Tuning an antibody Fv against a bacterial DUF5678 domain

The antibody covers a mixed surface on this bacterial DUF5678 domain-containing protein: a helical stretch, the loop after it, a neighboring strand and the amino terminus.

Target sequence: MKLPTTNEEMEAIYNRYVKPLEGQYWGKFVAVCLDGRVLLGDDELQLFQEALHQFGSGNFVMMRVGLKAVGKIR

Starting Fv, heavy chain (HC) and light chain (LC): VH: EVQLVESGPGLVKPSETLSLTCTVSRFSIGIQLWTWIRQPPGKGLEWIGGIFNNGYTTYSSWAKSRVTISVDTSKNQFSLKLSSVTAADTAVYYCARAEPGTNPVDWIIALWGQGTLVTVSS VL: DIQMTQSPSSLSASVGDRVTITCQSIKSLSSYLLGWYQQKPGKAPKLLIYEASTLQSGVPSRFSGSGSGTDFTLTISSLQPEDFATYYCAGEDEFSIGWTFGQGTKVEIK

Folding the sequences together gives this model.
């Protein structure tokens, strides 16, 4: 998939990859790779660093389970 | 060890609502998608839609206007309602459970019911 | 929705033959979103391979999957009598949860 540039695109990513995790993983940070891989973590900075290592800069978005419908590119 | 069994009327009149129930031997505490797939006689598989443990529903594009999927965890059941049926809706209907693969949001349809034929005829 | 095309629609092969079935998506598809299913007559489908190449538990090692992008392949290295079945690829959508199945490939034993 392409890097999202609108709130609608970010919401589609949330609904596809993050919304199923609500209930079990509420409040966790999520990195969603543009190829669909997902990483979860309790610490935003640590997760971001791991996502940079595994996915590469510019290839993922950071979101949080359940707290907002729209995430931010990090 | 978990089993799924489809039940409901085998014959439905055109324009009426097809209604099926899937009885599950037990619900698990993990994240699963409880889903319906159909297969017209002699034809291929067609995904209909599903419902997650948390109540989030997802439907194929054709199903959004005609299909409602719901879950009743107290009865170990989830259901399919398909409105305004025609002969094109004649198919074997399978209920199934999709679960995470290696990636927590990559869903694999690992467990299938045996299927039930529903015929749409006058 | 994505579109999946399988080839061939049917084939006949002898026990012991190497069988190859292909699946083509109109859009590039992450390998994490591609699976293969086996269906014997009168039975429900059974998952064989997920994430393009990962063998499901209990599936014989003669089955393998490969491919990326738009082209994916299921291979049976040495066909057995119990492998008489119809095989389906299934792609998941990138932006909504759901599957599109290929039309199926019927494998018949000579």
């Amino acid at each position: 998939m392409k890097l999202p540039t609108t709130n609608e695109e970010m919401e589609a990513i949330y609904n596809r990859y993050v919304k199923p995790l609500e209930g079990q993983y509420w409040g966790k940070f999520v990195a969603v790779c543009l190829d669909g891989r997902v990483l979860l973590g309790d610490d935003e900075l640590q997760l971001f660093q791991e996502a940079l290592h595994q996915f590469g800069s510019g290839n993922f978005v950071m979101m949080r389970v359940g707290l907002k419908a729209v995430g931010k590119i990090r | 060890e978990v089993q799924l069994v489809e039940s409901g009327p085998g014959l439905v009149k055109p324009s009426e609502t097809l209604s099926l129930t899937c009885t599950v031997s037990r619900f698990s505490i993990g994240i699963q998608l409880w889903t319906w797939i159909r297969q017209p006689p002699g034809k291929g598989l067609e995904w209909i839609g599903g419902i997650f443990n948390n109540g989030y529903t997802t439907y194929s594009s054709w199903a959004k206007s005609r299909v409602t999927i719901s879950v009743d965890t107290s009865k170990n059941q989830f259901s399919l309602k398909l409105s305004s049926v025609t002969a094109a809706d004649t198919a074997v209907y399978y209920c199934a459970r999709a679960e995470p693969g290696t990636n927590p949001v990559d869903w694999i349809i690992a467990l299938w019911g045996q299927g039930t034929l529903v015929t749409v005829s006058s | 929705d994505i579109q999946m095309t399988q080839s061939p629609s049917s084939l006949s092969a002898s026990v012991g033959d190497r069988v190859t079935i292909t699946c083509q998506s109109i859009k590039s598809l992450s390998s994490y979103l591609l699976g293969w299913y086996q269906q014997k007559p009168g039975k429900a489908p059974k998952l064989l391979i997920y994430e393009a190449s990962t063998l499901q538990s209990g599936v014989p090692s003669r089955f393998s999957g490969s491919g990326s992008g738009t082209d994916f392949t299921l291979t049976i290295s040495s066909l057995q009598p119990e492998d008489f079945a119809t095989y389906y690829c299934a792609g998941e959508d990138e932006f909504s949860i759901g599957w599109t199945f290929g039309q199926g490939t019927k494998v018949e034993i000579k």

Each chain is numbered sequentially, not by an antibody scheme. Antibody residues carry HC or LC, and unlabeled residues belong to the target. At the outset, the heavy chain lies over Lys19 to Tyr25 and reaches Gly36 and Val38, while the light chain meets Met1, Arg16, Tyr17, Pro20 and Arg37.

All structures and binding outcomes here are computed, and none comes from an experiment. In each round, a script applies one or more swaps to the parent sequence, meaning the best design so far.

Round 1. LC Phe95Tyr is predicted to improve binding. The ring in CDR-L3 still rests on Met1, and the residue gains a hydrogen bond to the Lys2 backbone, presumably through its new hydroxyl. That seems to outweigh the loss of packing between LC Ile97 and Pro20. The variant becomes the parent sequence.

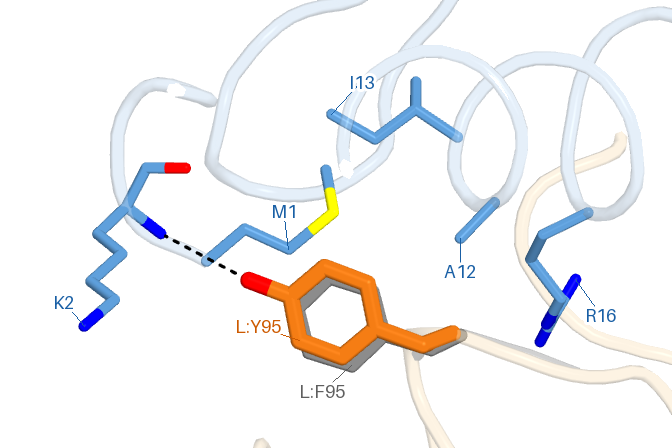
LC Phe95Tyr near Met1, Lys2 and Arg16, with the old side chain gray, the new one orange and target residues blue. These views use one predicted model apiece and draw its polar contacts as dashes; the description keeps to bonds found in a majority of the models.

Round 2. With HC Asn103Pro/Asp106Tyr, predicted affinity falls sharply. In the parent, HC Asn103 lies against Arg37 and hydrogen-bonds to the Val38 backbone, while HC Asp106 has no steady partner. Proline cannot donate a hydrogen bond and may reshape CDR-H3, but the variant has no reliable pose, and either swap could be responsible. Both are dropped.

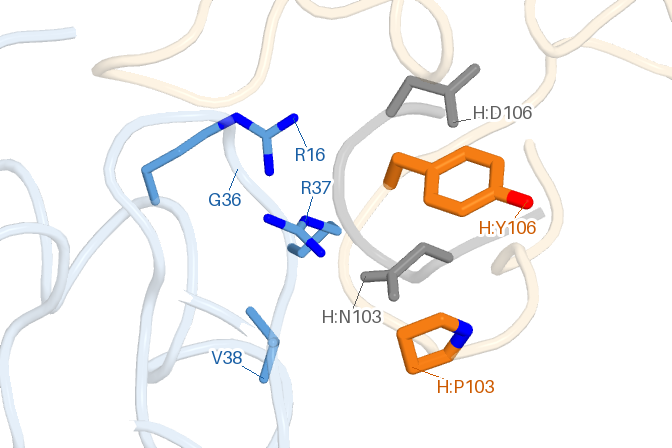
HC Asn103Pro/Asp106Tyr with Arg16, Gly36, Arg37 and Val38.

Round 3. LC Glu94Arg is disfavored by the calculation. The glutamate lies along Met1 and hydrogen-bonds to its backbone, while its own backbone bonds to Tyr17. The variant cannot be placed with confidence; a positive charge may be unwelcome so near the amino terminus and Arg16. The glutamate stays.

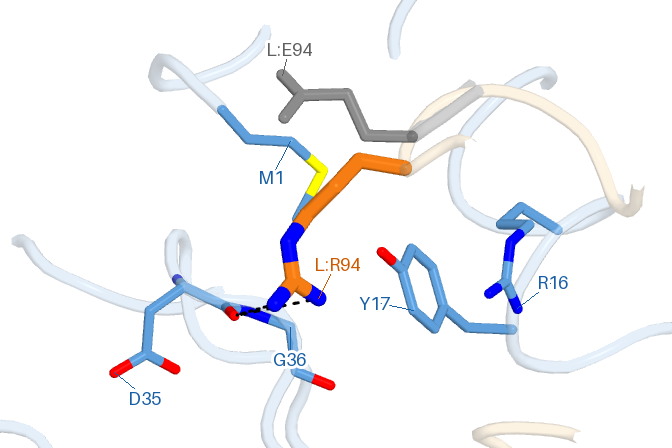
LC Glu94Arg with Met1, Arg16 and Tyr17.

Round 4. Combining HC Ile31His with LC Tyr32Gln/Glu92Asp/Ser96Thr makes the modelled interaction much weaker. The swaps put a polar ring where isoleucine covers Pro20, Leu21 and Tyr25, shorten the acid that pairs with Arg16, and alter a serine whose backbone bonds to that arginine. LC Tyr32 only grazes Asp35 in this parent. No dependable pose emerges to apportion the blame, and the set is discarded.

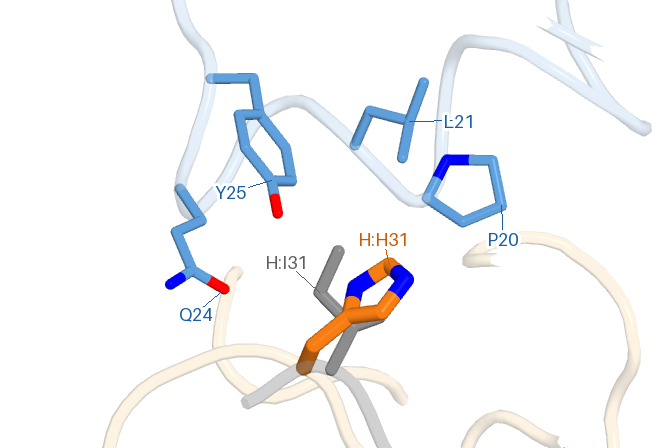
HC Ile31His beside Pro20, Leu21, Gln24 and Tyr25.

Round 5. LC Leu33Phe is expected to give a stronger binder. Leucine at this CDR-L1 position hardly reaches Arg16, whereas phenylalanine packs against Tyr17 and Gly36. Having no side chain, glycine plausibly leaves room for a broad ring to lie against the strand. HC Asn103 also gains a hydrogen bond to the Gly36 backbone. The swap joins the parent sequence.

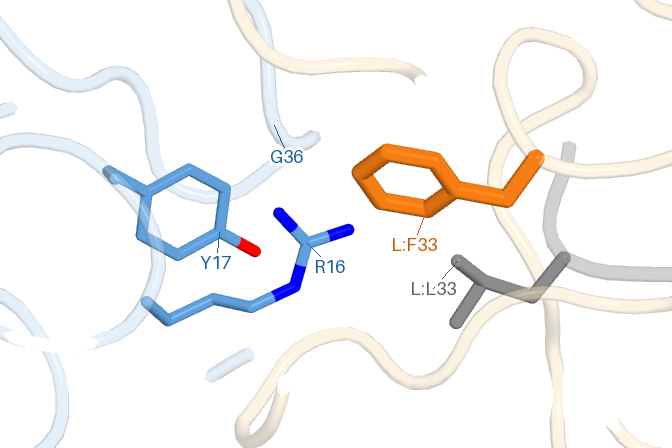
LC Leu33Phe with Arg16, Tyr17 and Gly36.

Round 6. HC Gly30Glu/Phe52Ser is predicted to impair binding severely. The glutamate, like the glycine, only brushes Gln24, and serine gives up the phenylalanine's packing on Pro20. HC Tyr56 also loses Asn15 and Pro20, and LC Ser96 loses its bond to Arg16, despite small gains at Leu21 and Asp35. Uncovering the proline is a likely cause, although it is not tested alone. Neither swap is kept.

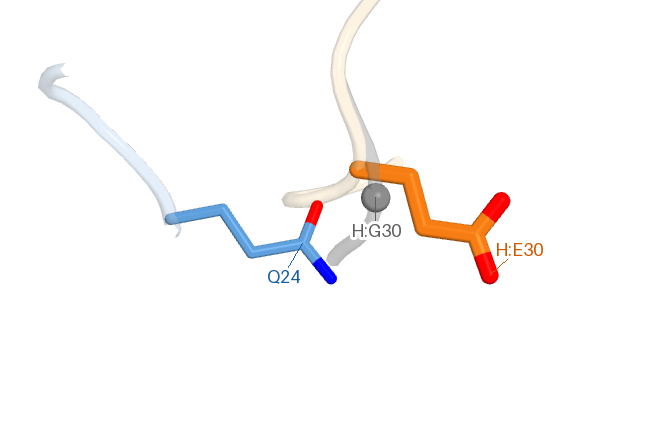
HC Gly30Glu next to Gln24.

Round 7. Predicted affinity drops steeply with HC Tyr56Gln. Glutamine keeps the hydrogen bond to the Asn15 backbone and the contact with Lys19, but no longer covers Pro20. CDR-H3 also loses contacts with Arg16, Gly36 and Arg37. Aromatic rings pair well with proline, and this single swap suggests that the hydrogen bond is not enough without the ring. The tyrosine remains.

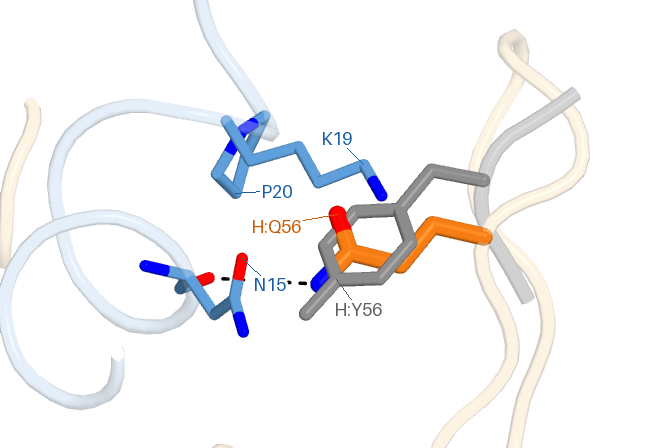
HC Tyr56Gln with Asn15, Lys19 and Pro20.

Round 8. HC Ile29Leu/Asn54His/Val105Gly together with LC Ser96Ile is favored by the calculation. Histidine keeps the bond to the Lys19 backbone and trades the one to Glu22 for packing on Pro20 and Gly23. Glycine retains the backbone bond to Arg16 but gives up valine's contacts with Tyr17 and Val38. LC Ile96 loses the serine's bond to Arg16, HC Leu29 has no steady contact, and LC Tyr32 settles against Asp35. With so many losses, the contacts do not fully explain the result. All four swaps carry forward.

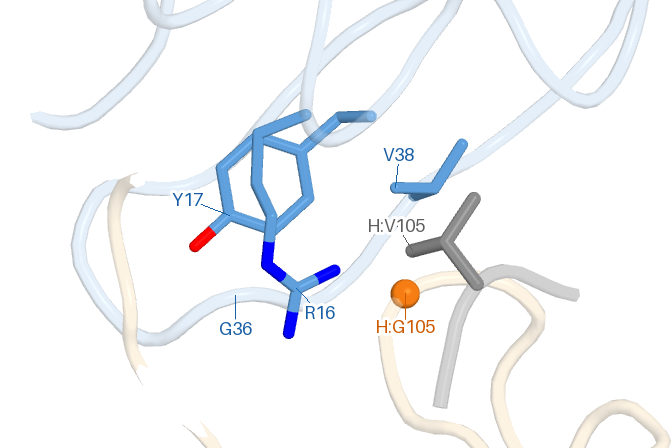
HC Val105Gly with Arg16, Tyr17, Gly36 and Val38.

Round 9. Pairing HC Asn103Ser with LC Phe33Glu yields what is expected to be a far weaker binder. Serine may be too short to reproduce the contacts with Arg37 and Val38, and glutamate puts a charge near Asp35, where a ring had covered Tyr17 and Gly36. These explanations are tentative, since the pose is uncertain. The parent sequence stands.

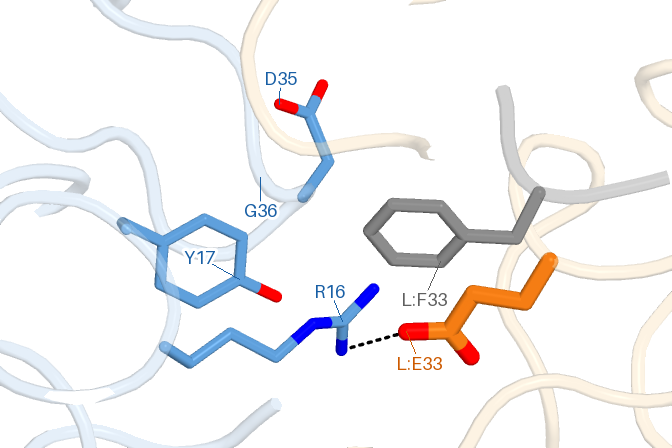
LC Phe33Glu with Arg16, Tyr17, Asp35 and Gly36.

Round 10. The calculation strongly disfavors HC Gly30Ala with LC Tyr95Arg/Ile96Arg/Ile97Thr. The set removes the tyrosine that holds Met1 and Lys2 and the isoleucine that lies on Arg16 and Pro20; the other two positions make only glancing contact in the parent. Two added arginines might repel this basic patch, but there is no trustworthy pose to check. All four are set aside.

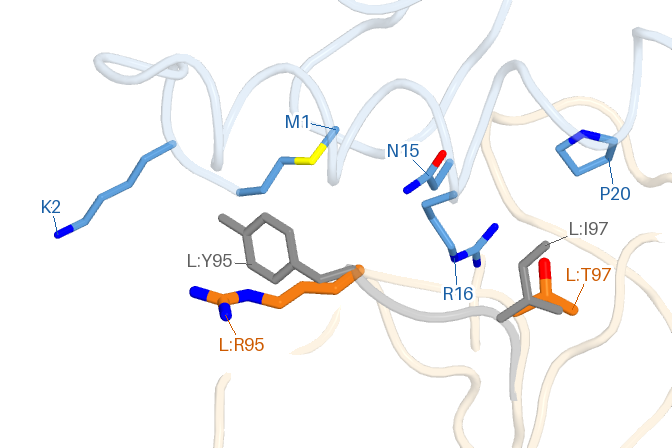
LC Tyr95Arg/Ile97Thr laid onto the earlier design's pose, with Met1, Lys2, Arg16 and Pro20.

Round 11. With HC Pro104Ile/Asp106Ile, the modelled interaction gets stronger. HC Ile104 reaches Leu21 as well as Val38, which the proline already touched. HC Ile106 packs against Arg37, where aspartate had no steady contact. HC Leu29 gains a backbone bond to Gln24 and HC Asn103 adds packing on Val38, while HC Trp107 and LC Ile97 ease off Pro20. Wider nonpolar contact probably helps, though the credit is shared. The pair enters the parent sequence.

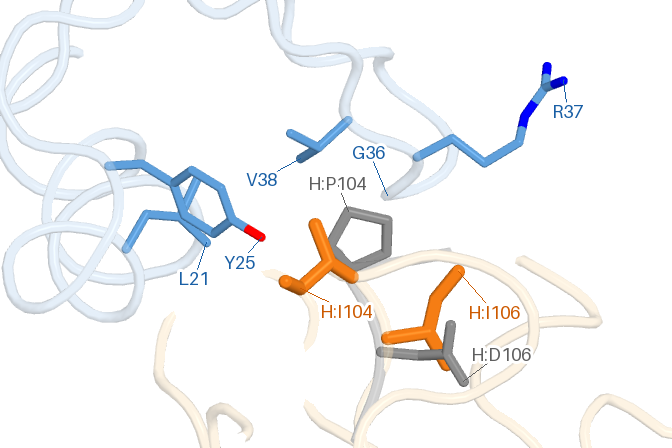
HC Pro104Ile/Asp106Ile with Leu21, Gly36, Arg37 and Val38.

Round 12. HC Ile106Arg with LC Glu92Trp sends predicted affinity far down. One swap sets a positive charge beside Arg37, and the other removes the acid that forms a salt bridge with Arg16. Either could hurt, and the modelled placement is too uncertain to separate them. Both are rejected.

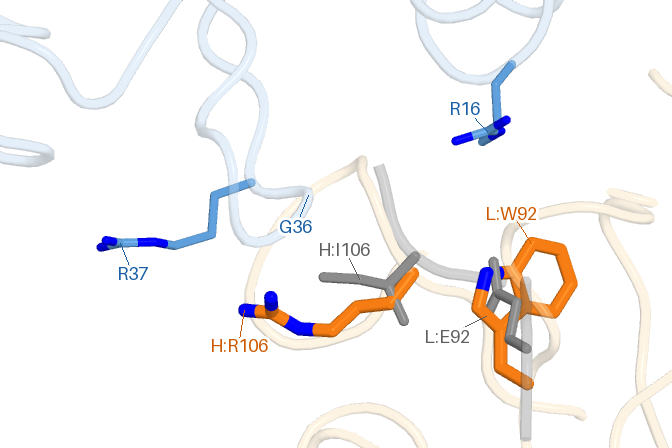
HC Ile106Arg and LC Glu92Trp with Arg16, Gly36 and Arg37.

Round 13. HC Trp107Tyr leaves predicted binding about the same. Either ring only skims Arg16 and Pro20, which may explain the tolerance. New contacts at Asp35 and Gly36 accompany losses at Gln24 and Val38. The parent keeps its tryptophan.

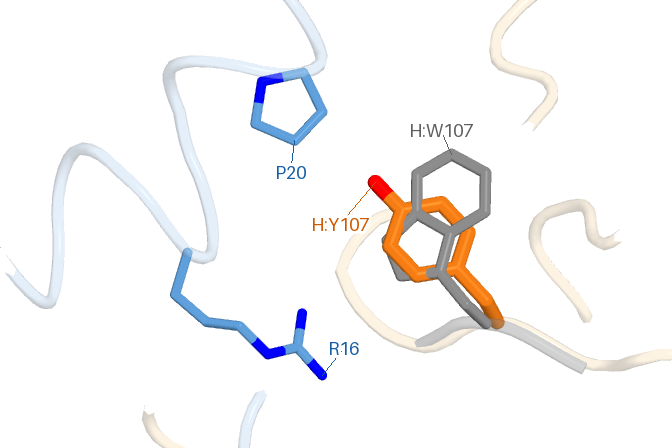
HC Trp107Tyr beside Arg16 and Pro20.

Round 14. HC Gly30Glu/Ile31Leu/Asn103Leu plus LC Ser30Asp is predicted to impair binding greatly. HC Leu31 sits only loosely against Leu21, Gln24 and Tyr25, and HC Glu30 again just grazes Gln24. HC Leu103 still touches Arg37 but loses Val38, and LC Asp30 meets Asp35, another acid, without the serine's hydrogen bond. LC Phe33 leaves Tyr17 and Gly36, and HC Leu29 releases Gln24. A new backbone bond from HC Ile104 to Val38 apparently cannot compensate, and the set is dropped.

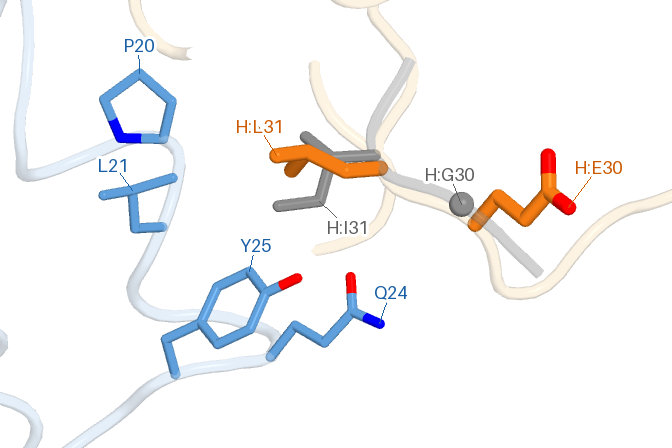
HC Gly30Glu/Ile31Leu with Pro20, Leu21, Gln24 and Tyr25.

Round 15. Predicted affinity holds roughly level with HC Thr58Ile/Trp107Tyr. Neither residue at HC position 58 makes steady contact, and the tyrosine again stays at the margin of Arg16 and Pro20. Packing is gained at Asp35 and Gly36 and lost at Gln24. The parent sequence is retained.

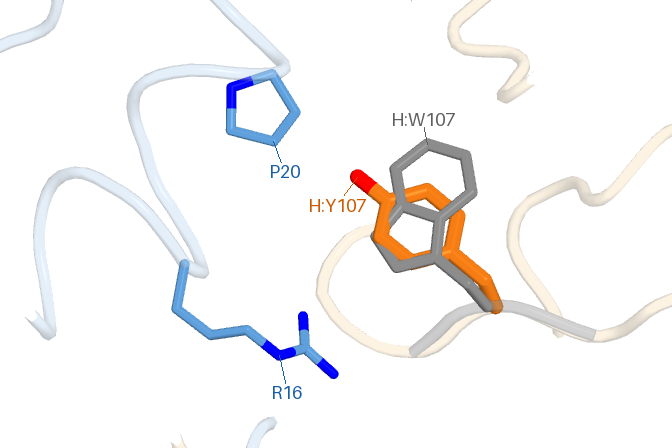
HC Trp107Tyr with Arg16 and Pro20.

The best design overall comes from round 11 and carries HC Ile29Leu/Asn54His/Pro104Ile/Val105Gly/Asp106Ile and LC Leu33Phe/Phe95Tyr/Ser96Ile. It has a confidently modelled interface and is predicted to bind far more strongly than the start.

Final sequence: VH: EVQLVESGPGLVKPSETLSLTCTVSRFSLGIQLWTWIRQPPGKGLEWIGGIFNHGYTTYSSWAKSRVTISVDTSKNQFSLKLSSVTAADTAVYYCARAEPGTNIGIWIIALWGQGTLVTVSS VL: DIQMTQSPSSLSASVGDRVTITCQSIKSLSSYFLGWYQQKPGKAPKLLIYEASTLQSGVPSRFSGSGSGTDFTLTISSLQPEDFATYYCAGEDEYIIGWTFGQGTKVEIK

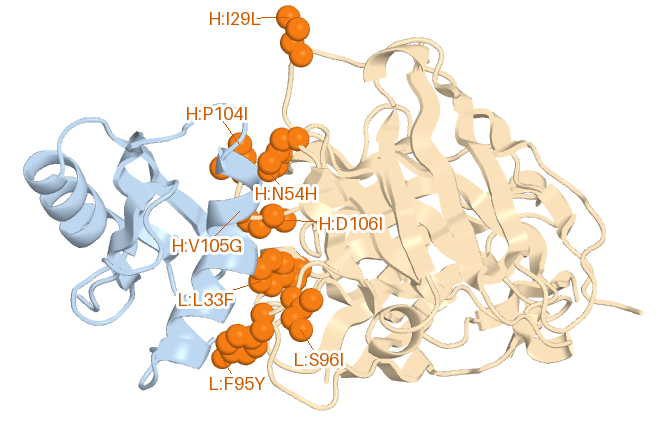
The whole final complex, with the target pale blue, the antibody pale orange and side chains that differ from the start as orange spheres.

Against this target, the predictions favor aromatic cover over Pro20, from HC Tyr56 and probably HC Phe52 and His54. They also favor phenylalanine at LC position 33 against Tyr17 and Gly36, and tyrosine at LC position 95 to pack on Met1 and bond to Lys2. LC Glu94 is preferred to arginine beside the amino terminus.

Evidence from combined swaps is less direct. It points to isoleucines at HC positions 31, 104 and 106 along Leu21, Tyr25, Arg37 and Val38, to HC Asn103 for the Val38 backbone, and to LC Glu92 opposite Arg16. HC positions 58 and 107 tolerate the swaps tried. The calculations argue against replacing the contacting rings with small or polar side chains, placing acids near Asp35, and adding positive charge near the amino terminus, Arg16 or Arg37.